Scientist: The target is a Methanosarcina protein annotated as kinesin, possibly just one domain of it: MSEKVLGPQHPDVAITLNNLAILYYYTERCNEALPLFKCSLKIFESKPGSAHPYFKMIEQSIEVLKAKTEEK

The starting binder is a 120-residue nanobody: QVQLQESGGGLVQPGGSLRLSCAASGLSISDNDMSWYRQAPGKERELVATTYFRSGRTQYADSVKGRFTISRDNAKNTVSLQMNSLKPEDTAVYYCNLTTVTGGELNDYWGQGTQVTVSS

Here is the predicted structure of the unmutated complex.
Amino acid sequence: MSEKVLGPQHPDVAITLNNLAILYYYTERCNEALPLFKCSLKIFESKPGSAHPYFKMIEQSIEVLKAKTEEK
Amino acid sequence: QVQLQESGGGLVQPGGSLRLSCAASGLSISDNDMSWYRQAPGKERELVATTYFRSGRTQYADSVKGRFTISRDNAKNTVSLQMNSLKPEDTAVYYCNLTTVTGGELNDYWGQGTQVTVSS
């Protein structure tokens, strides 16, 4: 059994996670927002890939939030 | 274009006080979160204080709690950092930061920084 049945995280799921992360940011929950941005980024990294404009956008949001949390 | 200009840095003895100010132009601070960061030589930039625009809540790094106070003046479009009981460990370049949400993305704007030196 060489193929997995994909319950793959589609790009639409990544967009939804990004929007949810923004809502957590708006409610001053940066520690909760950061994992959501990272999950969104992982989805875009695998498909369509790190050159996609949305990947860069999510990356920027992660960089902004890292400075506001204790994660290194 | 958004510009942030810090002022108020200088040389001060341990136990002294300074008040930093950050003037913003090109964007109202009333709709944006404002923060102060600092970077000591050879160290990573660290968050010092944040004032959130929606709630008005403030948040501080543990190392400055009780000594530093962030405040905003929406009429002057400025944010300030009152720094009391200064220690040599507070020596750093202090940067003003404004964070926006645009197009589903968080964006930062930074000032050029102002030097604070605490030394006898």

What does the site look like?

Colleague: It is mostly helical. The target offers nonpolar side chains such as Ile22, Met57, Val64 and Leu65, the rings of Tyr25, Tyr26, Phe37 and Tyr54, and charges at Glu28, Lys68 and Glu70. All structures and binding effects here are computed, not measured. Numbering runs sequentially along each chain, not by an antibody scheme.

Scientist: Taking that nanobody as the baseline, is Arg54His a mutation I'd regret ordering?

Colleague: Probably; predicted binding gets worse. It trades a long, positive side chain in CDR2, the second binding loop, for a shorter, mostly neutral ring. Neither version has a reliable placement on the target, so contacts can't explain the loss.

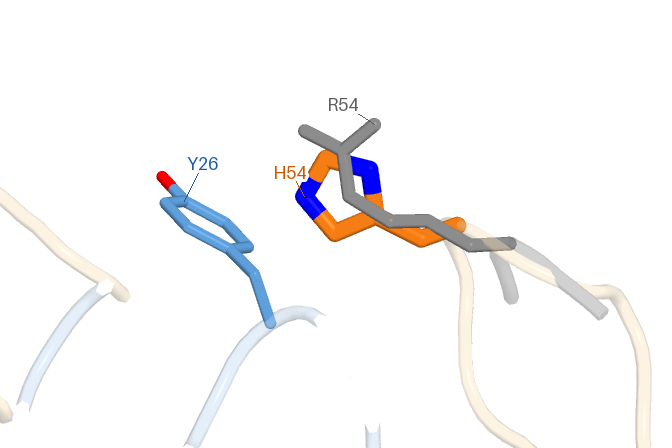
Arg54His is shown with the old side chain in gray, the new one in orange and target Tyr26 in blue. Each close-up shows one of several predicted models, with close polar atoms joined by dashes; the text follows the consensus of the predictions, so the two can differ.

Scientist: Could Ser35Asp weaken the interaction?

Colleague: Yes, it is predicted to. A small hydroxyl side chain in CDR1 becomes an acid. The charge may be unwelcome, but the binding geometry is too uncertain to say why.

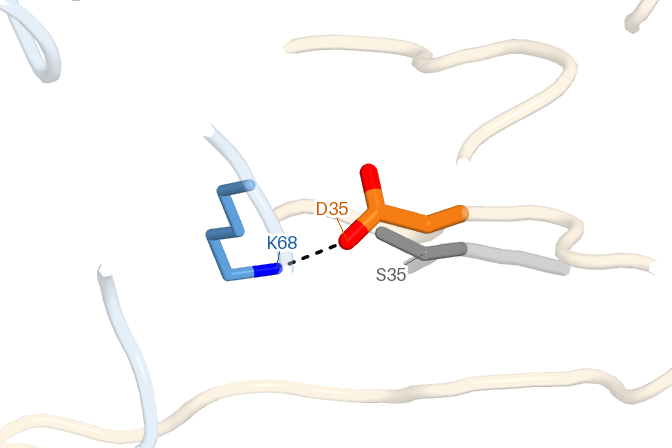
Ser35Asp is shown with target Lys68.

Scientist: Does the variant with Ser35Lys, Val101Thr and Asn107Ser hold on as well as the baseline?

Colleague: No, it is expected to hold less well. CDR1 gains a positive charge, while CDR3 becomes more polar at 101 and smaller at 107. There are no dependable contacts, and the three effects can't be separated.

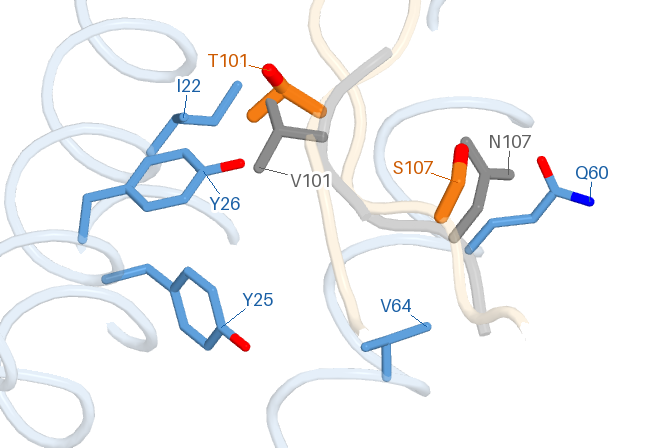
Val101Thr and Asn107Ser are shown with target Ile22, Tyr25, Tyr26, Gln60 and Val64.

Scientist: Summarise the binding consequence of Ser35Thr, Leu106Phe and Asp108Val.

Colleague: Reduced binding is predicted. Besides an extra methyl in CDR1, the variant adds a ring to CDR3 and removes a charge there. That extra nonpolar surface still yields no well-defined complex.

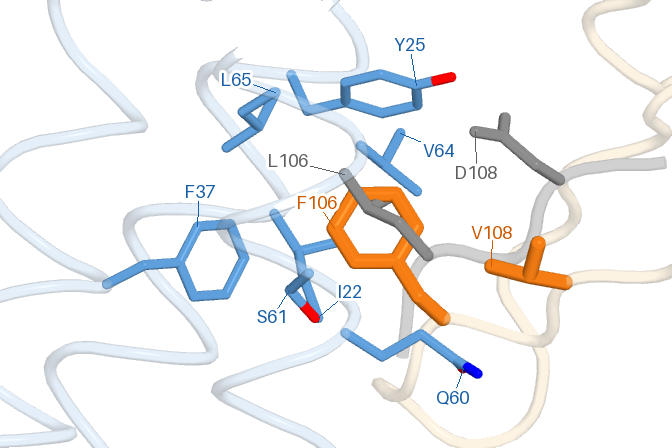
Leu106Phe and Asp108Val are shown with target residues including Ile22, Phe37 and Val64.

Scientist: What does Asp33Tyr do to the strength of the complex?

Colleague: It weakens the modelled complex. A small CDR1 acid becomes a bulky aromatic, but with both placements unresolved, I can't tell whether charge or size matters.

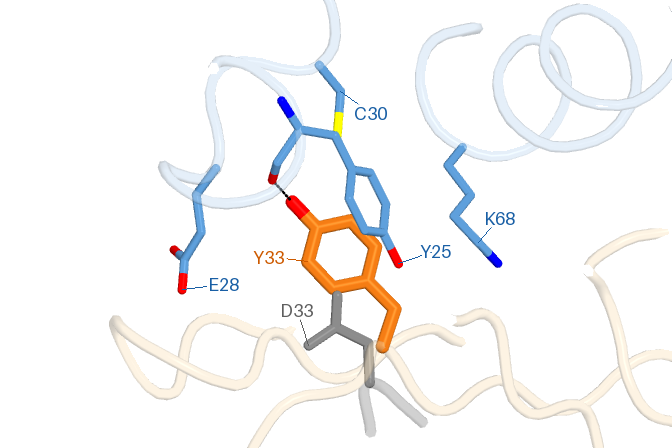
Asp33Tyr is shown with target Tyr25, Glu28, Cys30 and Lys68.

Scientist: Would I regret ordering Arg57Thr, Thr99Ser and Leu106Ile together?

Colleague: Probably; computed binding gets worse. CDR2 loses a positive charge, and CDR3 loses a methyl at 99 and changes its branching at 106. No trustworthy contacts point to a cause.

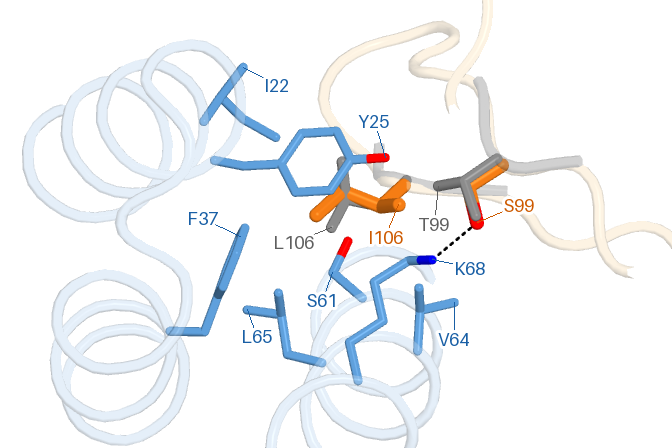
Leu106Ile and Thr99Ser are shown with target residues including Tyr25, Val64 and Lys68.

Scientist: Could Ser35Thr alone weaken the interaction?

Colleague: Unlikely; predicted binding stays similar, with the placement still uncertain. Threonine keeps a small, neutral hydroxyl side chain. This suggests that the earlier loss with Leu106Phe and Asp108Val involves at least one of those two. The baseline keeps serine.

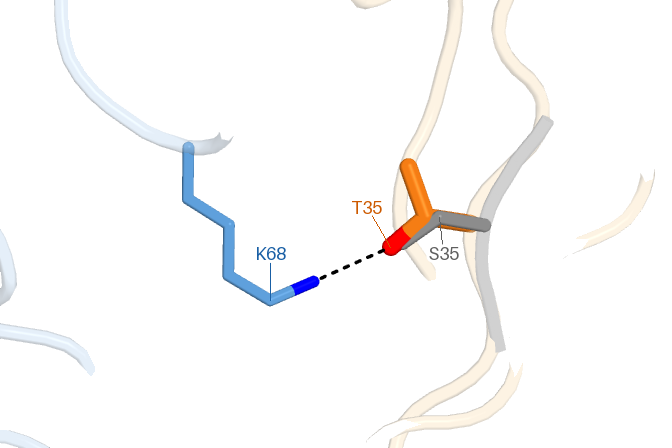
Ser35Thr is shown with target Lys68.

Scientist: Does Ser35Glu hold on as well as the baseline?

Colleague: No, its predicted hold is weaker. Contacts again offer no explanation, but both acids fare worse while threonine is tolerated, so I infer that negative charge suits this position poorly.

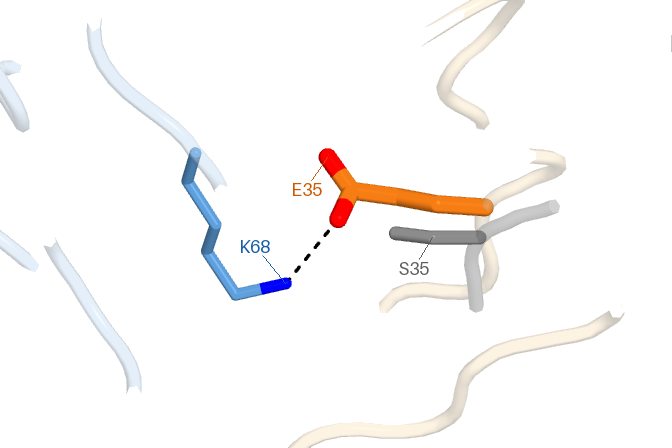
Ser35Glu is shown with target Lys68.

Scientist: Sum up the effect of Arg54Lys, Ser55Gly and Gly103Tyr.

Colleague: Reduced binding, by prediction. CDR2 keeps its charge but gains a flexible glycine, while CDR3 exchanges one for a large ring. The complex remains too ill-defined to assign blame.

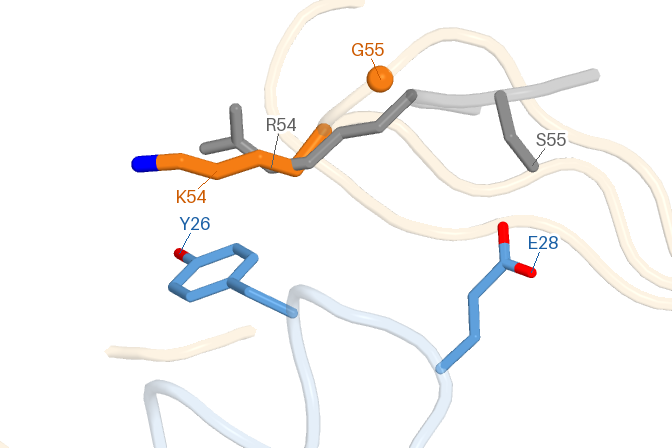
Arg54Lys and Ser55Gly are shown with target Tyr26 and Glu28.

Scientist: What does Tyr52Trp do to the strength of the complex?

Colleague: It is predicted to strengthen it greatly. Where the tyrosine version has no settled placement, this one does, with Trp52 in CDR2 resting against target Tyr25, Glu28 and Cys30. The broader indole ring plausibly covers enough of that patch to anchor the loop. This variant becomes the baseline.

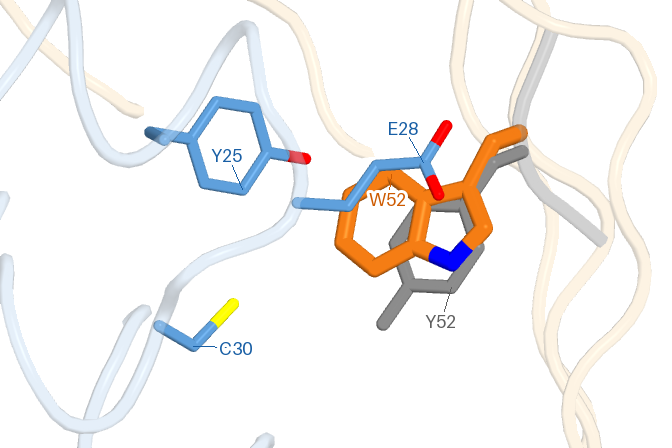
Tyr52Trp is shown with target Tyr25, Glu28 and Cys30.

Scientist: Is Leu106Asn something I'd regret ordering?

Colleague: Probably; predicted binding gets far worse. Leu106 in CDR3 nestles among target Ile22, Tyr25, Phe37, Ser61, Val64 and Leu65, and its backbone hydrogen-bonds to Ser61. With asparagine, the defined placement disappears. The two are similar in size, so the likely problem is burying an amide in a largely nonpolar pocket, where it gives up water and finds few partners. Leucine stays.

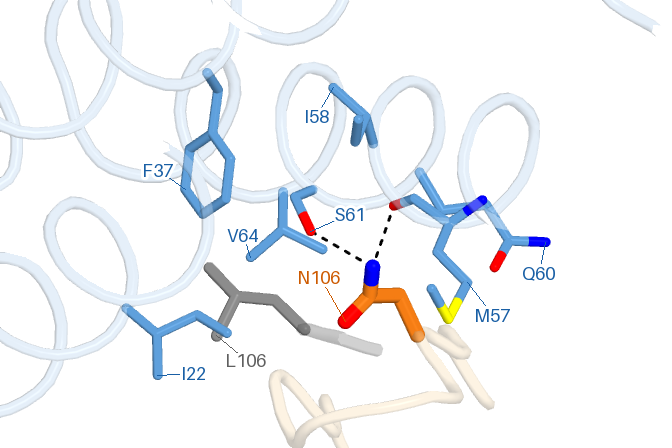
Leu106Asn is shown with target residues including Ile22, Phe37, Ser61 and Val64.

Scientist: Could Glu105Val weaken the interaction?

Colleague: Unlikely; it is expected to strengthen it greatly. Glu105 in CDR3 lies against target Met57 and Gln60, whereas valine meets Tyr54 and Met57, neighbours that probably suit a nonpolar group better than a charge. Elsewhere, binder Glu44 gains a salt bridge to target Lys72 and binder Asn107 a hydrogen bond to target Gln60, while binder Gly104 loses its backbone bond to target Asn18. Val105 joins Trp52 in the baseline.

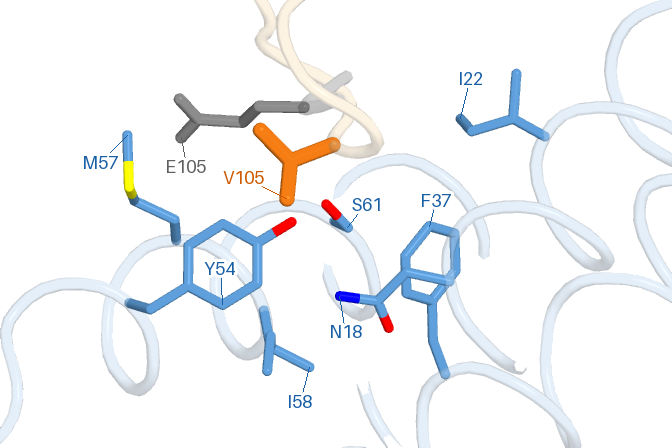
Glu105Val is shown with target residues including Asn18, Tyr54 and Met57.

Scientist: Does the reversion Trp52Tyr hold on as well as this baseline?

Colleague: No, its modelled hold is far weaker. Tryptophan contacts target Tyr25 and Glu28, but tyrosine keeps only Glu28. Reaching the target's aromatic ring seems to matter even with Val105 present, so Trp52 stays.

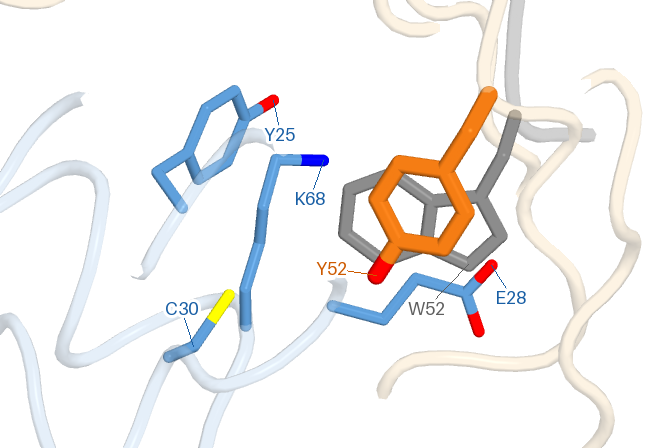
Trp52Tyr is shown with target Tyr25, Glu28, Cys30 and Lys68.

Scientist: Summarise the consequence of Arg57Ile, Val101Tyr and Asn107Tyr.

Colleague: Sharply reduced binding is predicted. Arg57 in CDR2 forms a salt bridge with target Glu28, which isoleucine only grazes. In CDR3, Val101 sits against target Ile22, Tyr25 and Tyr26, and tyrosine loses the Tyr25 contact. Tyr107 still touches target Gln60, but without asparagine's hydrogen bond. Any of these losses could contribute, and binder Gly104 regaining its backbone bond to target Asn18 doesn't make up for them. The baseline stands.

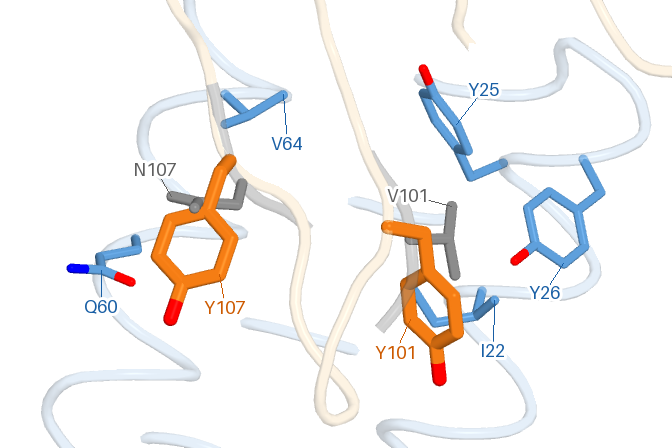
Val101Tyr and Asn107Tyr are shown with target Ile22, Tyr25, Tyr26, Gln60 and Val64.

Scientist: What do Gly103Pro, Gly104Thr and Asp108Thr do to the complex?

Colleague: They strengthen it in the prediction. All lie in CDR3. Gly103's backbone hydrogen bond to target Tyr54 gives way to proline's light contact with Asn18, Asn19 and Ile22. Gly104 only brushes that region, whereas Thr104 makes a backbone bond to target Asn18. Asp108 leans on target Val64, while threonine just skims Gln60 and Val64.

Elsewhere, binder Leu47 now meets target Ala67, Trp52 reaches target Lys68, and Gln59 bonds to that lysine's backbone. The binder loses hydrogen bonds from Ser35 to target Lys68 and from Tyr37 to the backbone of target Ala67, plus its Glu44 salt bridge. Replacing two glycines may stiffen the loop and lower the cost of ordering it, but no single mutation can take the credit. All three enter the baseline.

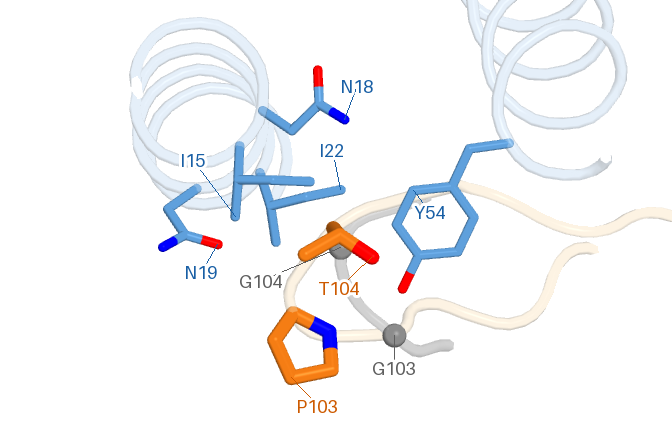
Gly104Thr and Gly103Pro are shown with target Ile15, Asn18, Asn19, Ile22 and Tyr54.

Scientist: Would I regret ordering Ser55Asp?

Colleague: Probably; computed binding gets worse. Ser55 in CDR2 hydrogen-bonds to target Glu28, and aspartate instead puts a negative charge beside that acid. Repulsion and the lost bond probably outweigh new packing of binder Phe53 on target Tyr26 and binder Arg57 on Glu28. Serine stays.

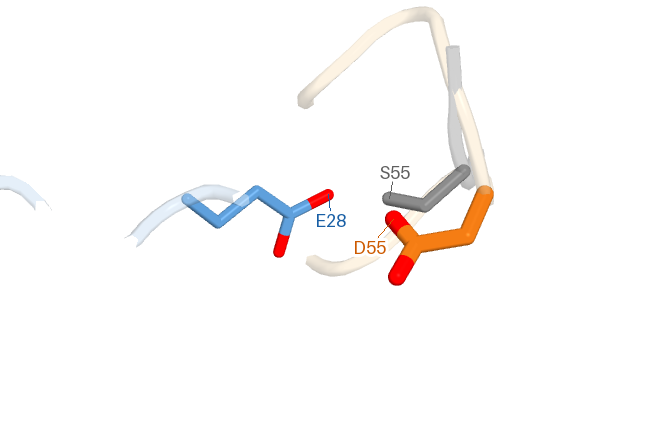
Ser55Asp is shown with target Glu28.

Scientist: Could Asn32His weaken the interaction?

Colleague: Unlikely; it is expected to stay similar. Neither residue at this CDR1 position keeps a lasting contact with the target. A hydrogen bond appears between binder Thr99 and target Lys68 without evident benefit, and the baseline is unchanged.

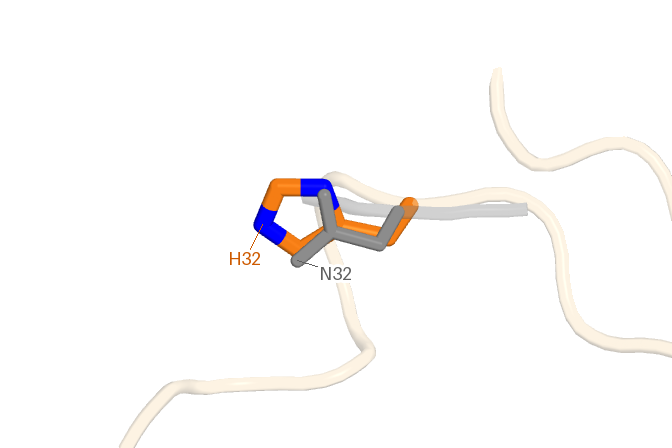
Asn32His is shown with no target residue near enough to draw.

Scientist: Does the variant with Asp31Asn, Thr99Val and Thr100Trp hold on as well as before?

Colleague: Yes, about as well in the prediction. Positions 31 in CDR1 and 100 in CDR3 have no persistent target contact before or after, so the large new ring apparently adds nothing. Thr99 grazes target Tyr25, Val64 and Lys68, and valine sits more firmly on Val64, with no net gain for the variant. These mutations aren't carried forward.

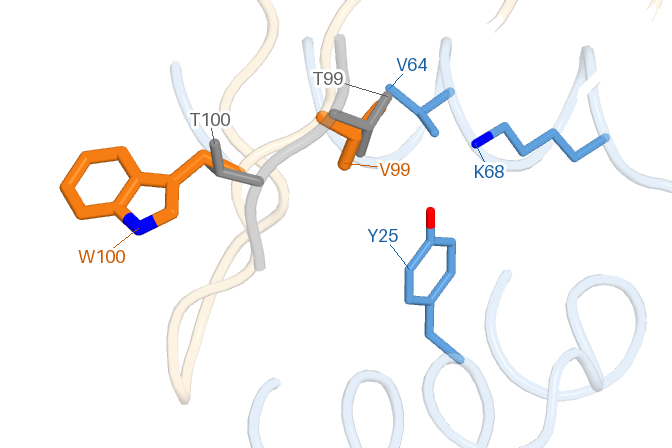
Thr99Val and Thr100Trp are shown with target Tyr25, Val64 and Lys68.

Scientist: What does Ser28Thr do to the strength of the complex?

Colleague: Nothing notable is predicted. It adds a methyl at a CDR1 position where neither side chain steadily engages the target, and the baseline keeps serine.

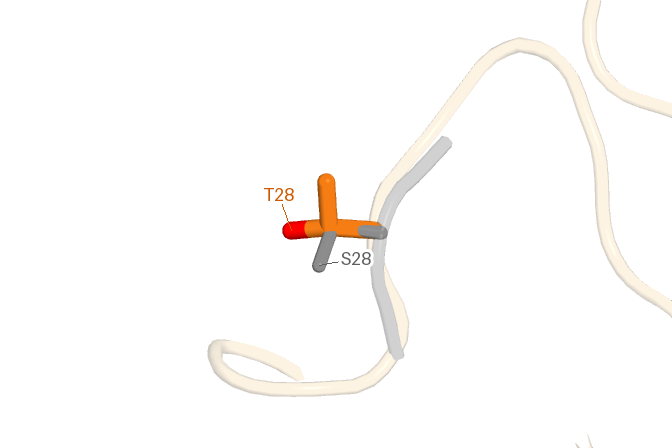
Ser28Thr is shown with no target residue near enough to draw.

Scientist: Which design comes out best overall?

Colleague: The one carrying Tyr52Trp, Gly103Pro, Gly104Thr, Glu105Val and Asp108Thr. It has a confidently modelled interface and is predicted to bind far better than the start: QVQLQESGGGLVQPGGSLRLSCAASGLSISDNDMSWYRQAPGKERELVATTWFRSGRTQYADSVKGRFTISRDNAKNTVSLQMNSLKPEDTAVYYCNLTTVTPTVLNTYWGQGTQVTVSS

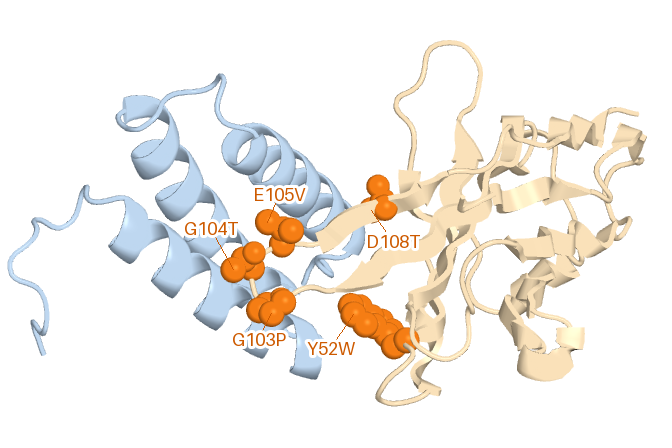
The whole final complex is shown with the target in pale blue, the binder in pale orange and side chains that differ from the start as orange spheres.

Scientist: So what does this target want from a binder?

Colleague: The predictions favor a nonpolar core: tryptophan at binder position 52 against target Tyr25, valine at 105 against target Met57, and leucine at 106 among target Ile22, Tyr25, Val64 and Leu65. Single mutations support each. Binder Val101 also covers target Ile22, Tyr25 and Tyr26, though it is never changed alone, and Pro103, Thr104 and Thr108 are supported only as a set.

Around that core, they favor complementary polar groups. Binder Ser55 hydrogen-bonds to target Glu28, Arg57 pairs with target Glu28 and Glu70, and Asp33 hydrogen-bonds to target Tyr25. Binder Arg54 lies against target Tyr26, while framework Tyr37 and Leu47 rest on target Ala67.

They argue against an acid at binder position 35 or 55, a polar amide at 106, and tyrosine in place of Trp52, with Asp33Tyr and Arg54His also disfavored in the starting design. Extra bulk alone earns no predicted reward; it seems to help where the side chain fits a matching patch of the target.